A binder must pay for every polar group it takes out of water, either by giving it a new partner or by burying enough nonpolar surface to cover the cost. This site on a bacterial phage tail protein makes that a delicate balance, because its strands and loops mix small nonpolar side chains with exposed backbone and charges of both signs. All structures and binding outcomes here are computed predictions, not experimental measurements.

The target sequence is: MAEMVKKHRIGLFINTGTGEAPAWKRVKKTTELTLSMNPQTQEYDYIADEAPTTELQRYAPQINQALTMYKGEDDFEFVYEKFFNLHTGNDAKVDVMIVFMFDEVTGETDKYRAWKSEGIMSISDMDAVNSVINFDLILNGSIQKGTAAVTAGVPVFTAA

The starting design, a 69-residue minibinder that meets the target with two helices and the loop between them, is: GIPGYFKSENEYNEAFERFQRRMARRELGPRAESDDDSDEALRAGEEVQERAQREFRRLVRRARRQQQQ

Folding the sequences together gives this model.
Amino acid sequence: MAEMVKKHRIGLFINTGTGEAPAWKRVKKTTELTLSMNPQTQEYDYIADEAPTTELQRYAPQINQALTMYKGEDDFEFVYEKFFNLHTGNDAKVDVMIVFMFDEVTGETDKYRAWKSEGIMSISDMDAVNSVINFDLILNGSIQKGTAAVTAGVPVFTAA
Amino acid sequence: GIPGYFKSENEYNEAFERFQRRMARRELGPRAESDDDSDEALRAGEEVQERAQREFRRLVRRARRQQQQ
Repeated sequence: MAEMVKKHRIGLFINTGTGEAPAWKRVKKTTELTLSMNPQTQEYDYIADEAPTTELQRYAPQINQALTMYKGEDDFEFVYEKFFNLHTGNDAKVDVMIVFMFDEVTGETDKYRAWKSEGIMSISDMDAVNSVINFDLILNGSIQKGTAAVTAGVPVFTAA
Repeated sequence: GIPGYFKSENEYNEAFERFQRRMARRELGPRAESDDDSDEALRAGEEVQERAQREFRRLVRRARRQQQQ
């Protein structure tokens, strides 16, 4: 029987630590989780062809987030630091993991297919009336495909 | 077993995953395998992972020293 994939069966995690000592935090109190694939196409009109052809060249994925602001929560505190300090360039980067918890690895309990990527955190606004900080995570470069073993809600990534 | 030096990032991560899972089962009991996604449950899991990371790194450093004897 086919089943709808519900939103909390997709986990978004950000690394608030370092590459050598990661601290994966789930983005929890969000009203938006949209993974926009942003396909990029190219049209070719080869002299030997009667009509132009279209090639899908790449995806430019990004994740739209509307995070409710709770002081003391690690996900908010991390985003707030980038907001307050107006982080750009390398300082706007954060490692991101997306765990597709509806896609369990056959024969493995609590192990799911996952993406890990460098993300660029682009903060658009802080809505003080609704207590929401809005930002995008732009997935930068090559996305590592693999699996995430989730223990007590926290992932460990292994590349394919 | 106690992990020593690793040939790849994947080897490290697989060993760490097993170490963390054992620690979580010991410290959280049934909650380690629960699908409870409350803020309290997720915070507990995050704290266990941070402790497991510190302890695992200590064990790896000790294993490297023993190998160099």

Each step mutates the working design, the best found so far, and is compared with it.

The binder with Leu42Tyr should bind less avidly than the starting design. Leu42, in the second helix, rests against the target's Lys28 and Gly153. Tyrosine is longer and more rigid and may not fit there, but the variant has no reliable pose in which to check this. Leucine stays.

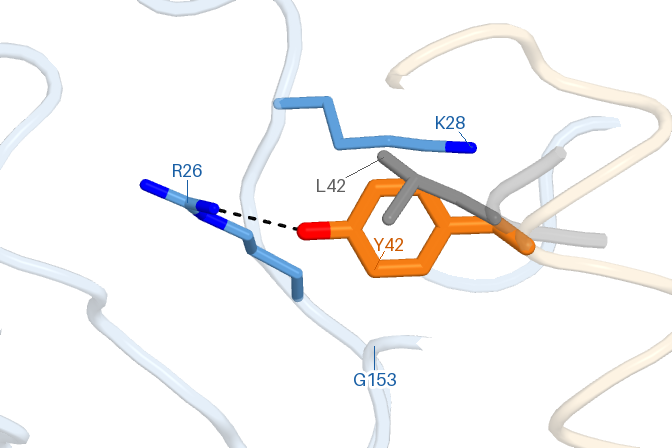
Leu42Tyr near the target's Arg26, Lys28 and Gly153, with the old side chain gray, the new one orange and target residues blue. Dashes in these pictures mark polar contacts in a single prediction; the discussion ignores those that don't recur across predictions.

Together, Glu17Tyr and Gln53Val likely favor complex formation by a large margin. In the first helix, Tyr17 takes over glutamate's contacts with the target's Ala149 and Val156. In the second, Val53 gives up a hydrogen bond to the backbone of the target's Pro22 but still lies against Ala21 and Pro22. Both mutations put more hydrophobic side chains against nonpolar surface, which plausibly explains the gain, although their shares cannot be separated. Both enter the working design.

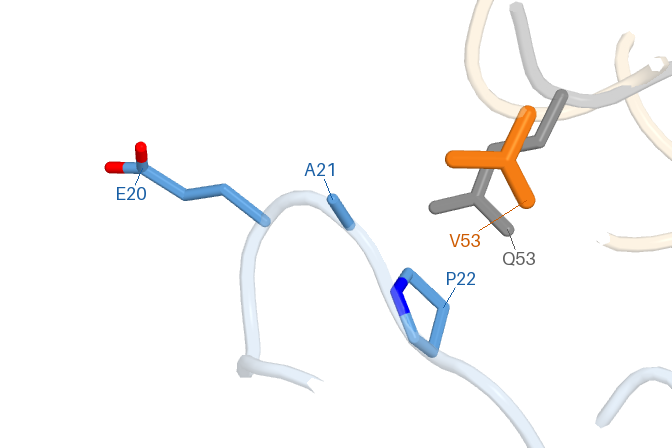
Gln53Val beside the target's Glu20, Ala21 and Pro22.

The hold of the Asn13Thr and Leu42Tyr variant is predicted to be far looser than that of the working design. Asn13 hydrogen-bonds to the backbone of the target's Phe157, which the shorter threonine might not reach. No dependable pose emerges, and Tyr42 has already fared poorly alone, so threonine's part is uncertain. Neither is kept.

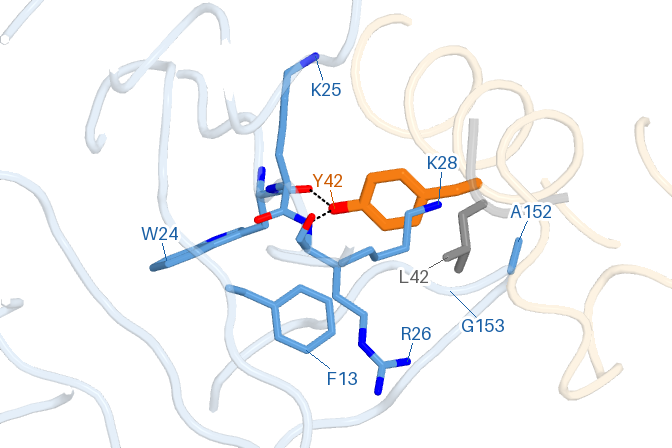
Leu42Tyr with nearby target residues, including Arg26, Lys28 and Gly153.

The model suggests that Arg57His leaves affinity lower than before. Arg57 forms a salt bridge and a backbone hydrogen bond with the target's Glu20 and also touches Ala21. Histidine, shorter and mostly uncharged, only grazes Glu20, so arginine's reach and charge probably matter. Arginine is retained.

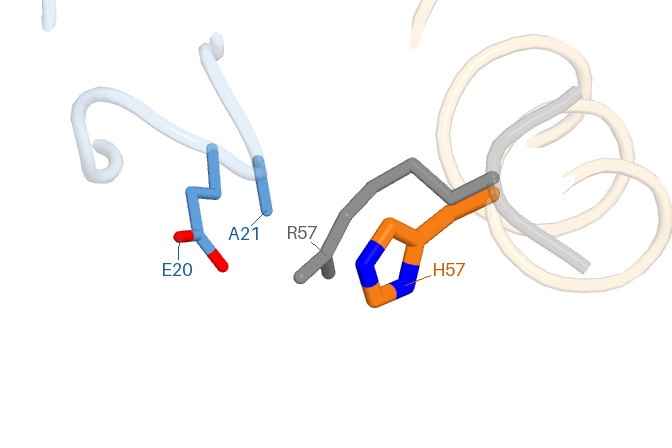
Arg57His beside the target's Glu20 and Ala21.

Asp39Glu is computed to help binding. Asp39, in the second helix, forms salt bridges with the target's Lys28 and Lys29. Glutamate keeps only the one to Lys29 and still sits near the like charge of Glu73. Elsewhere the binder's Gln49 gains contact with the target's Trp24, while other contacts lapse. These changes offer no clear reason for the improvement, but Glu39 is carried forward.

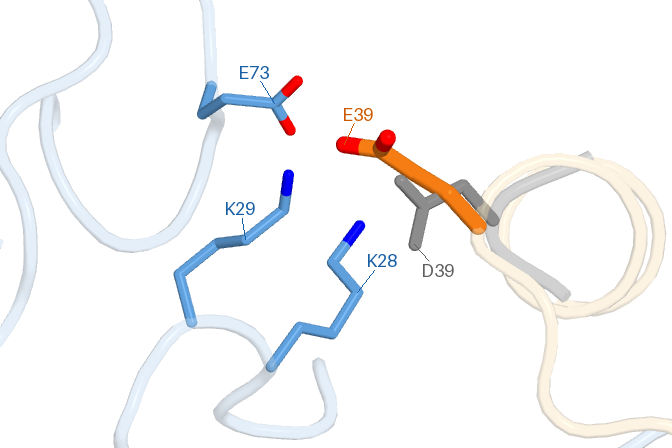
Asp39Glu among the target's Lys28, Lys29 and Glu73.

As a result of Gln20Met, predicted affinity increases. Gln20, in the first helix, only brushes the target's Thr151, Val154 and Val156. Methionine settles against Thr151 and Val154, while the binder's Tyr17 gains contact with Thr151 and its Asn13 with Val156. A flexible nonpolar side chain apparently fills this space better than an amide of similar length. Met20 joins the working design.

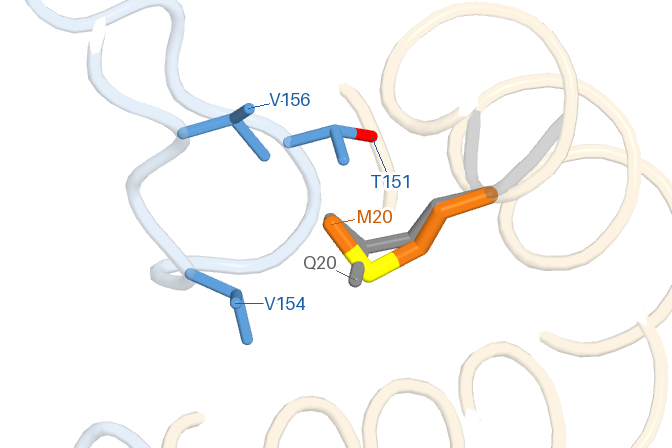
Gln20Met beside the target's Thr151, Val154 and Val156.

The binder with Tyr17Thr, Ala32Glu, Asp37Gln and Gln49Ile should bind far less avidly. Tyr17 covers the target's Ala149, Thr151 and Val156, and Gln49 hydrogen-bonds to the backbone of its Trp24. In the binder's loop, Ala32 pairs backbone to backbone with the target's Ala152, while Asp37 makes little contact. Threonine offers less surface and isoleucine cannot make the side-chain bond, but with no reliable pose the cause stays open. All four are discarded.

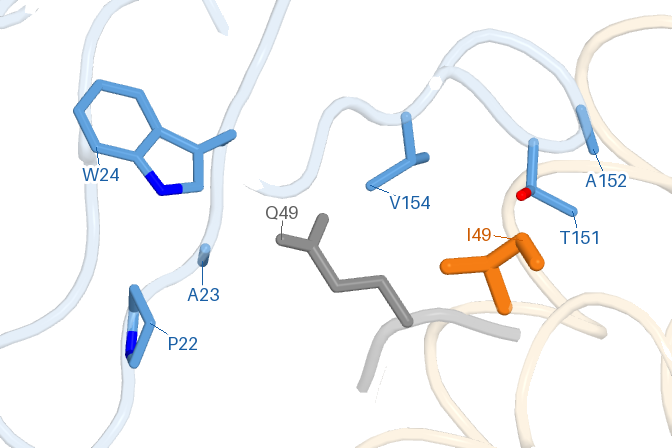
Gln49Ile with nearby target residues, including Ala23, Trp24 and Val154.

Gln49Tyr likely disfavors complex formation strongly. Tyrosine keeps glutamine's contacts with the target's Ala23, Trp24 and Val154 and adds Pro22, but loses the bond to the Trp24 backbone. In the first helix, Tyr17, Met20 and Arg21 each lose a contact, which suggests that the bulky ring shifts the whole binder. Glutamine stays.

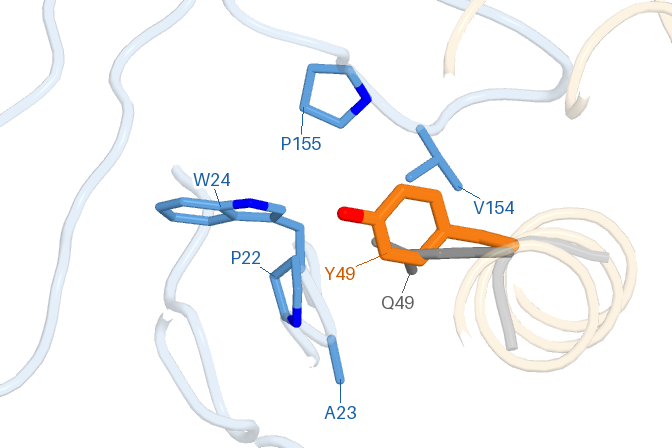
Gln49Tyr amid the target's Pro22, Ala23, Trp24, Val154 and Pro155.

With Asn10Thr, Glu33Ala, Gly45Arg and Gln49Glu, the predicted hold on the target is far looser. Asn10 hydrogen-bonds to the backbone of the target's Ala159, Glu33 is peripheral, and Gly45 lies just off the target's Ala152 and Val154. Arginine could crowd that gap, and glutamate at 49 lacks glutamine's hydrogen-bond donor. Either is only a possibility, since the variant finds no convincing pose. None is adopted.

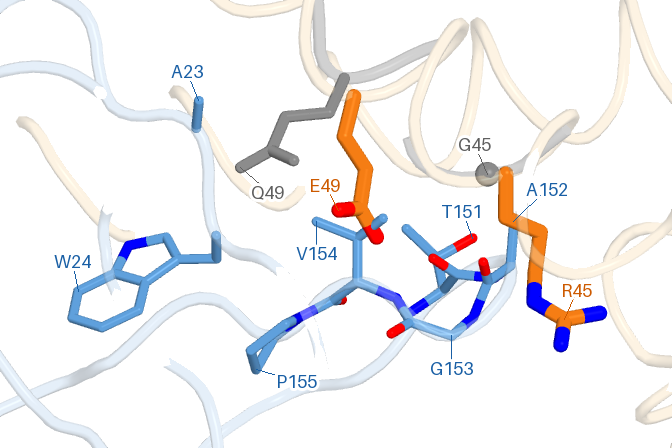
Gln49Glu and Gly45Arg, laid onto the earlier design's pose, near target residues including Trp24, Ala152 and Val154.

The model suggests that Tyr17Phe, Glu33Asp, Glu46Tyr and Gln66Arg together leave affinity higher than before. Phe17 keeps tyrosine's contacts and adds the target's Val150. Glu46 had a salt bridge to the target's Lys25 but sat near the like charge of Asp74; Tyr46 lies against both and hydrogen-bonds to the Arg26 backbone. Asp33 comes close to the target's negative Asp110, and Arg66 makes no lasting contact. The two rings seem the likeliest contributors, though neither is tested alone. All four pass into the working design.

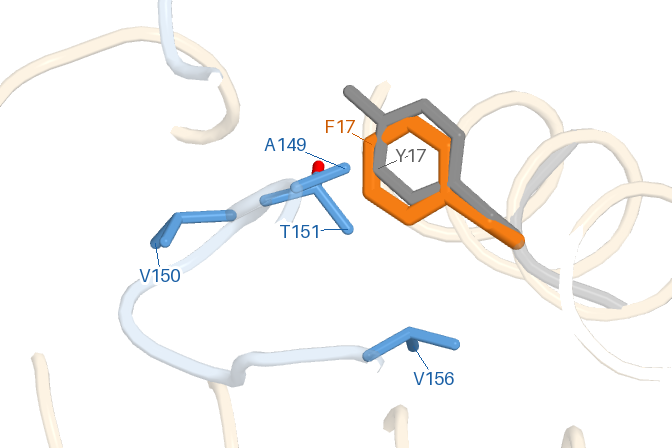
Tyr17Phe against the target's Ala149, Val150, Thr151 and Val156.

The combination of Phe17Glu, Asp33Gly, Tyr46Gln and Val53Gln is computed to hurt binding greatly. Glu17 loses the target's Val150 and Thr151. Gln46 hydrogen-bonds to the target's Lys25 but loses Asp74 and the Arg26 backbone. Gln53 trades nonpolar contact for a bond to the backbone of the target's Pro22, and Gly33 hardly meets the target. The new hydrogen bonds apparently cannot repay the lost packing, and the set is dropped.

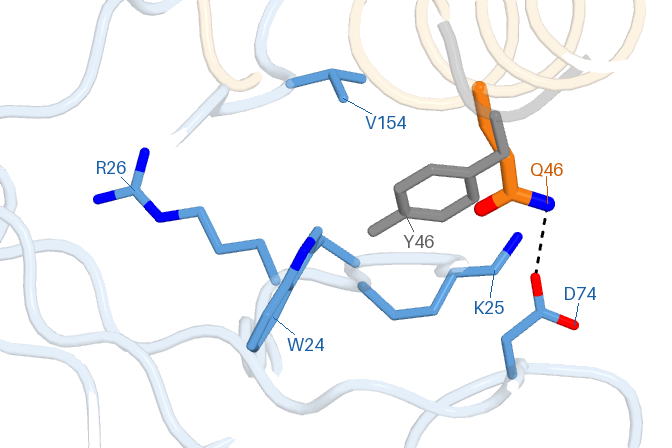
Tyr46Gln with nearby target residues, including Lys25, Arg26 and Asp74.

When Gln49Tyr is made in the current working design, predicted affinity falls steeply. Tyrosine now bonds to the backbone of the target's Pro22 instead of Trp24, and the binder's Val53 loses its contacts with Ala21 and Pro22. The ring again seems to displace other side chains, so glutamine remains.

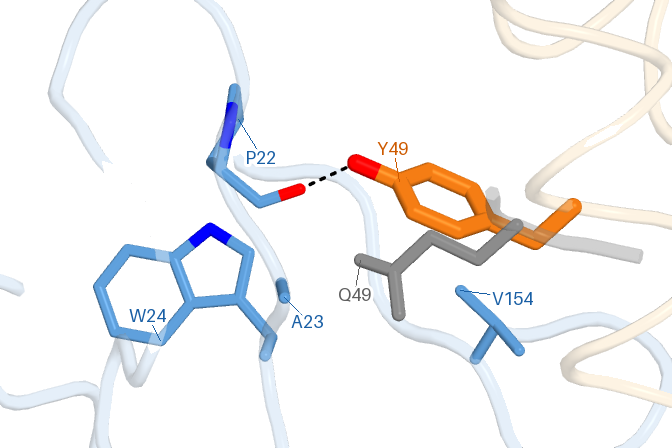
Gln49Tyr near the target's Pro22, Ala23, Trp24 and Val154.

The binder with Phe16Trp should bind less avidly than the working design. Either ring, projecting from the first helix, touches the target's Val156. The larger one gains no partner, but the contacts do not explain the decline. Phenylalanine is kept.

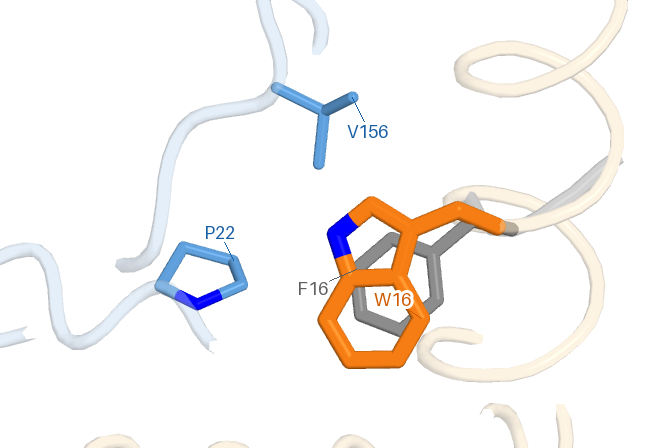
Phe16Trp beside the target's Pro22 and Val156.

Gln49His likely disfavors complex formation by a wide margin. Histidine touches the target's Pro22 and Val154 but leaves Ala23 and Trp24, backbone bond included, while the binder's Phe17 loses Val150 and Thr151. Even a small polar ring evidently fails to reproduce the geometry of the amide, and it is rejected.

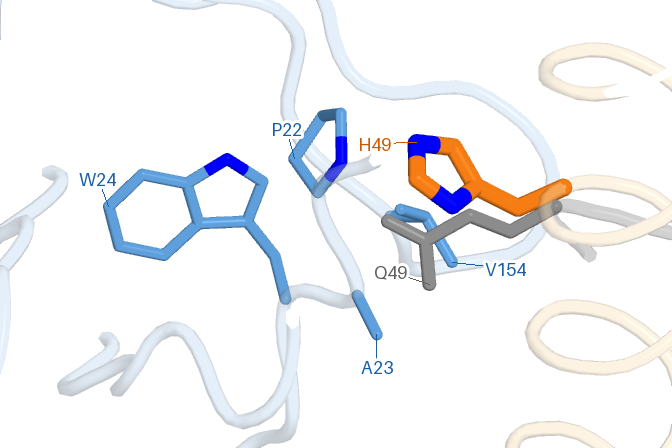
Gln49His near the target's Pro22, Ala23, Trp24 and Val154.

Judged against the working design, the Leu42Phe and Arg57Asp variant has a far looser predicted hold. Phe42 lies against the target's Arg26 and Lys28, where leucine by now makes little contact. Asp57 loses arginine's contact with the target's Glu20 and brings a like charge toward it. Earlier steps cast suspicion on both a ring at 42 and the loss of Arg57, so either may be responsible. Neither is retained.

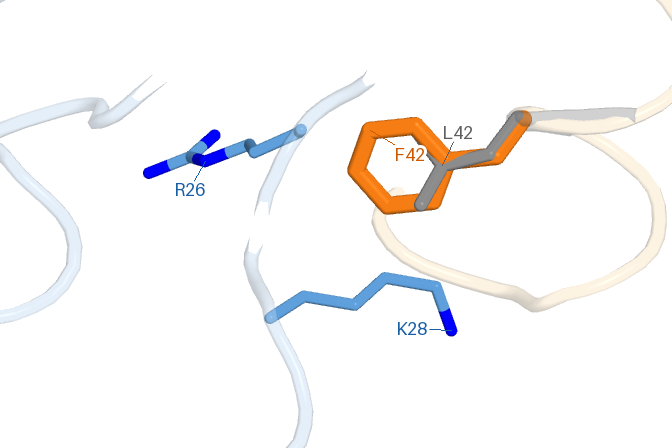
Leu42Phe beside the target's Arg26 and Lys28.

The model suggests that Asp37Glu leaves affinity about where it was. Asp37, in the loop, forms a salt bridge with the target's Lys28. Glutamate pairs with Arg26 instead and bonds to Lys28 through its own backbone. One ion pair seems as good as the other, and aspartate stays.

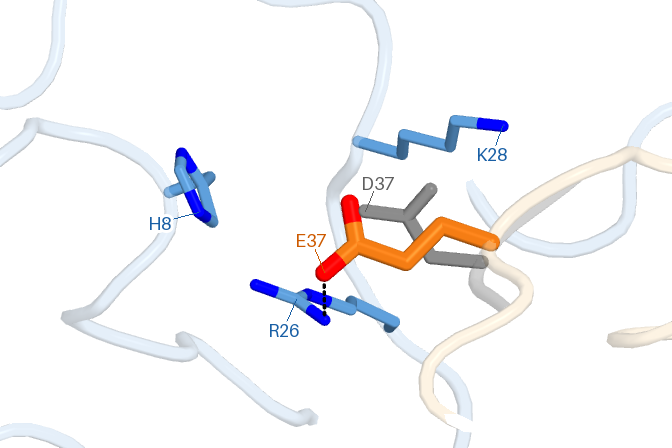
Asp37Glu among the target's His8, Arg26 and Lys28.

Phe17Glu and Tyr46Gln together are computed to hurt binding. Glu17 again loses the target's Val150 and Thr151, and the binder's Met20 also slips off Thr151. Gln46 bonds to the target's Lys25 and Trp24 backbone, but gives up Asp74 and the Arg26 backbone. This supports the value of the rings as a pair. The loss is smaller than when Asp33Gly and Val53Gln accompanied these mutations, hinting that Val53 contributes too. The working design is unchanged.

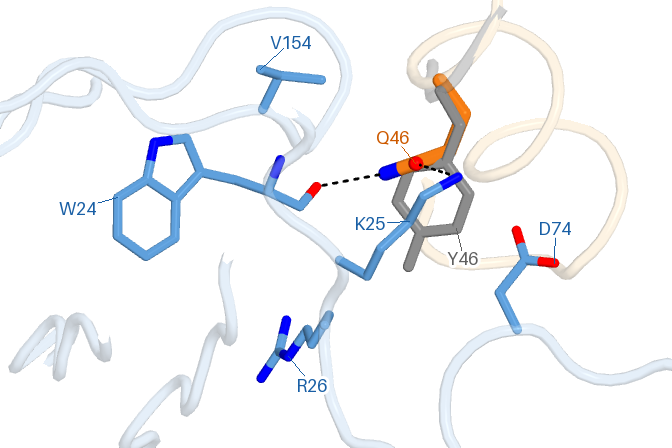
Tyr46Gln with nearby target residues, including Trp24, Lys25 and Arg26.

The best design overall carries Glu17Phe, Gln20Met, Glu33Asp, Asp39Glu, Glu46Tyr, Gln53Val and Gln66Arg. It has a confidently modelled interface and is predicted to bind far better than the starting design.

Its sequence is: GIPGYFKSENEYNEAFFRFMRRMARRELGPRADSDDDSEEALRAGYEVQERAVREFRRLVRRARRRQQQ

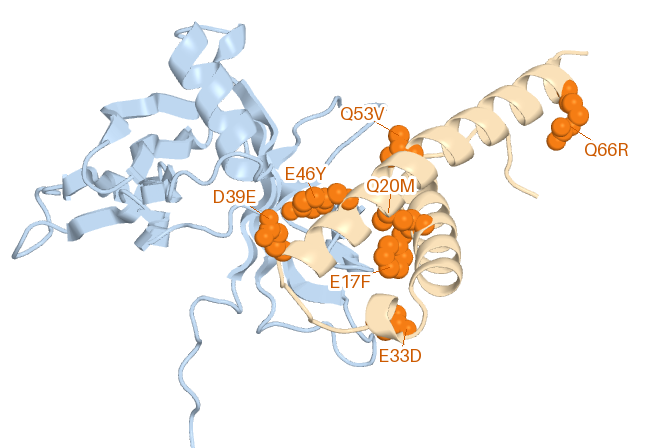
The whole final complex, with the target pale blue, the binder pale orange and side chains that differ from the start as orange spheres.

The predictions favor a binder that covers this target's nonpolar patches while satisfying its exposed backbone. In the first helix, that means an aromatic ring at 17 and methionine at 20 over the target's Ala149 to Val156 stretch, with phenylalanine at 16. In the second, it means tyrosine at 46 against the target's Lys25 and Asp74, valine at 53 against Ala21 and Pro22, and arginine at 57 toward Glu20. Glutamate is preferred to aspartate at 39, while either acid serves at 37.

The binder's Gln49, bonded to the target's Trp24 backbone, appears especially hard to replace. Asn10, Asn13 and Ala32 also make backbone bonds that look worth preserving, though none is tested alone. The predictions argue against rings at 42 or 49, tryptophan at 16, shorter residues without positive charge at 57, and exchanging the rings at 17 and 46 for polar side chains.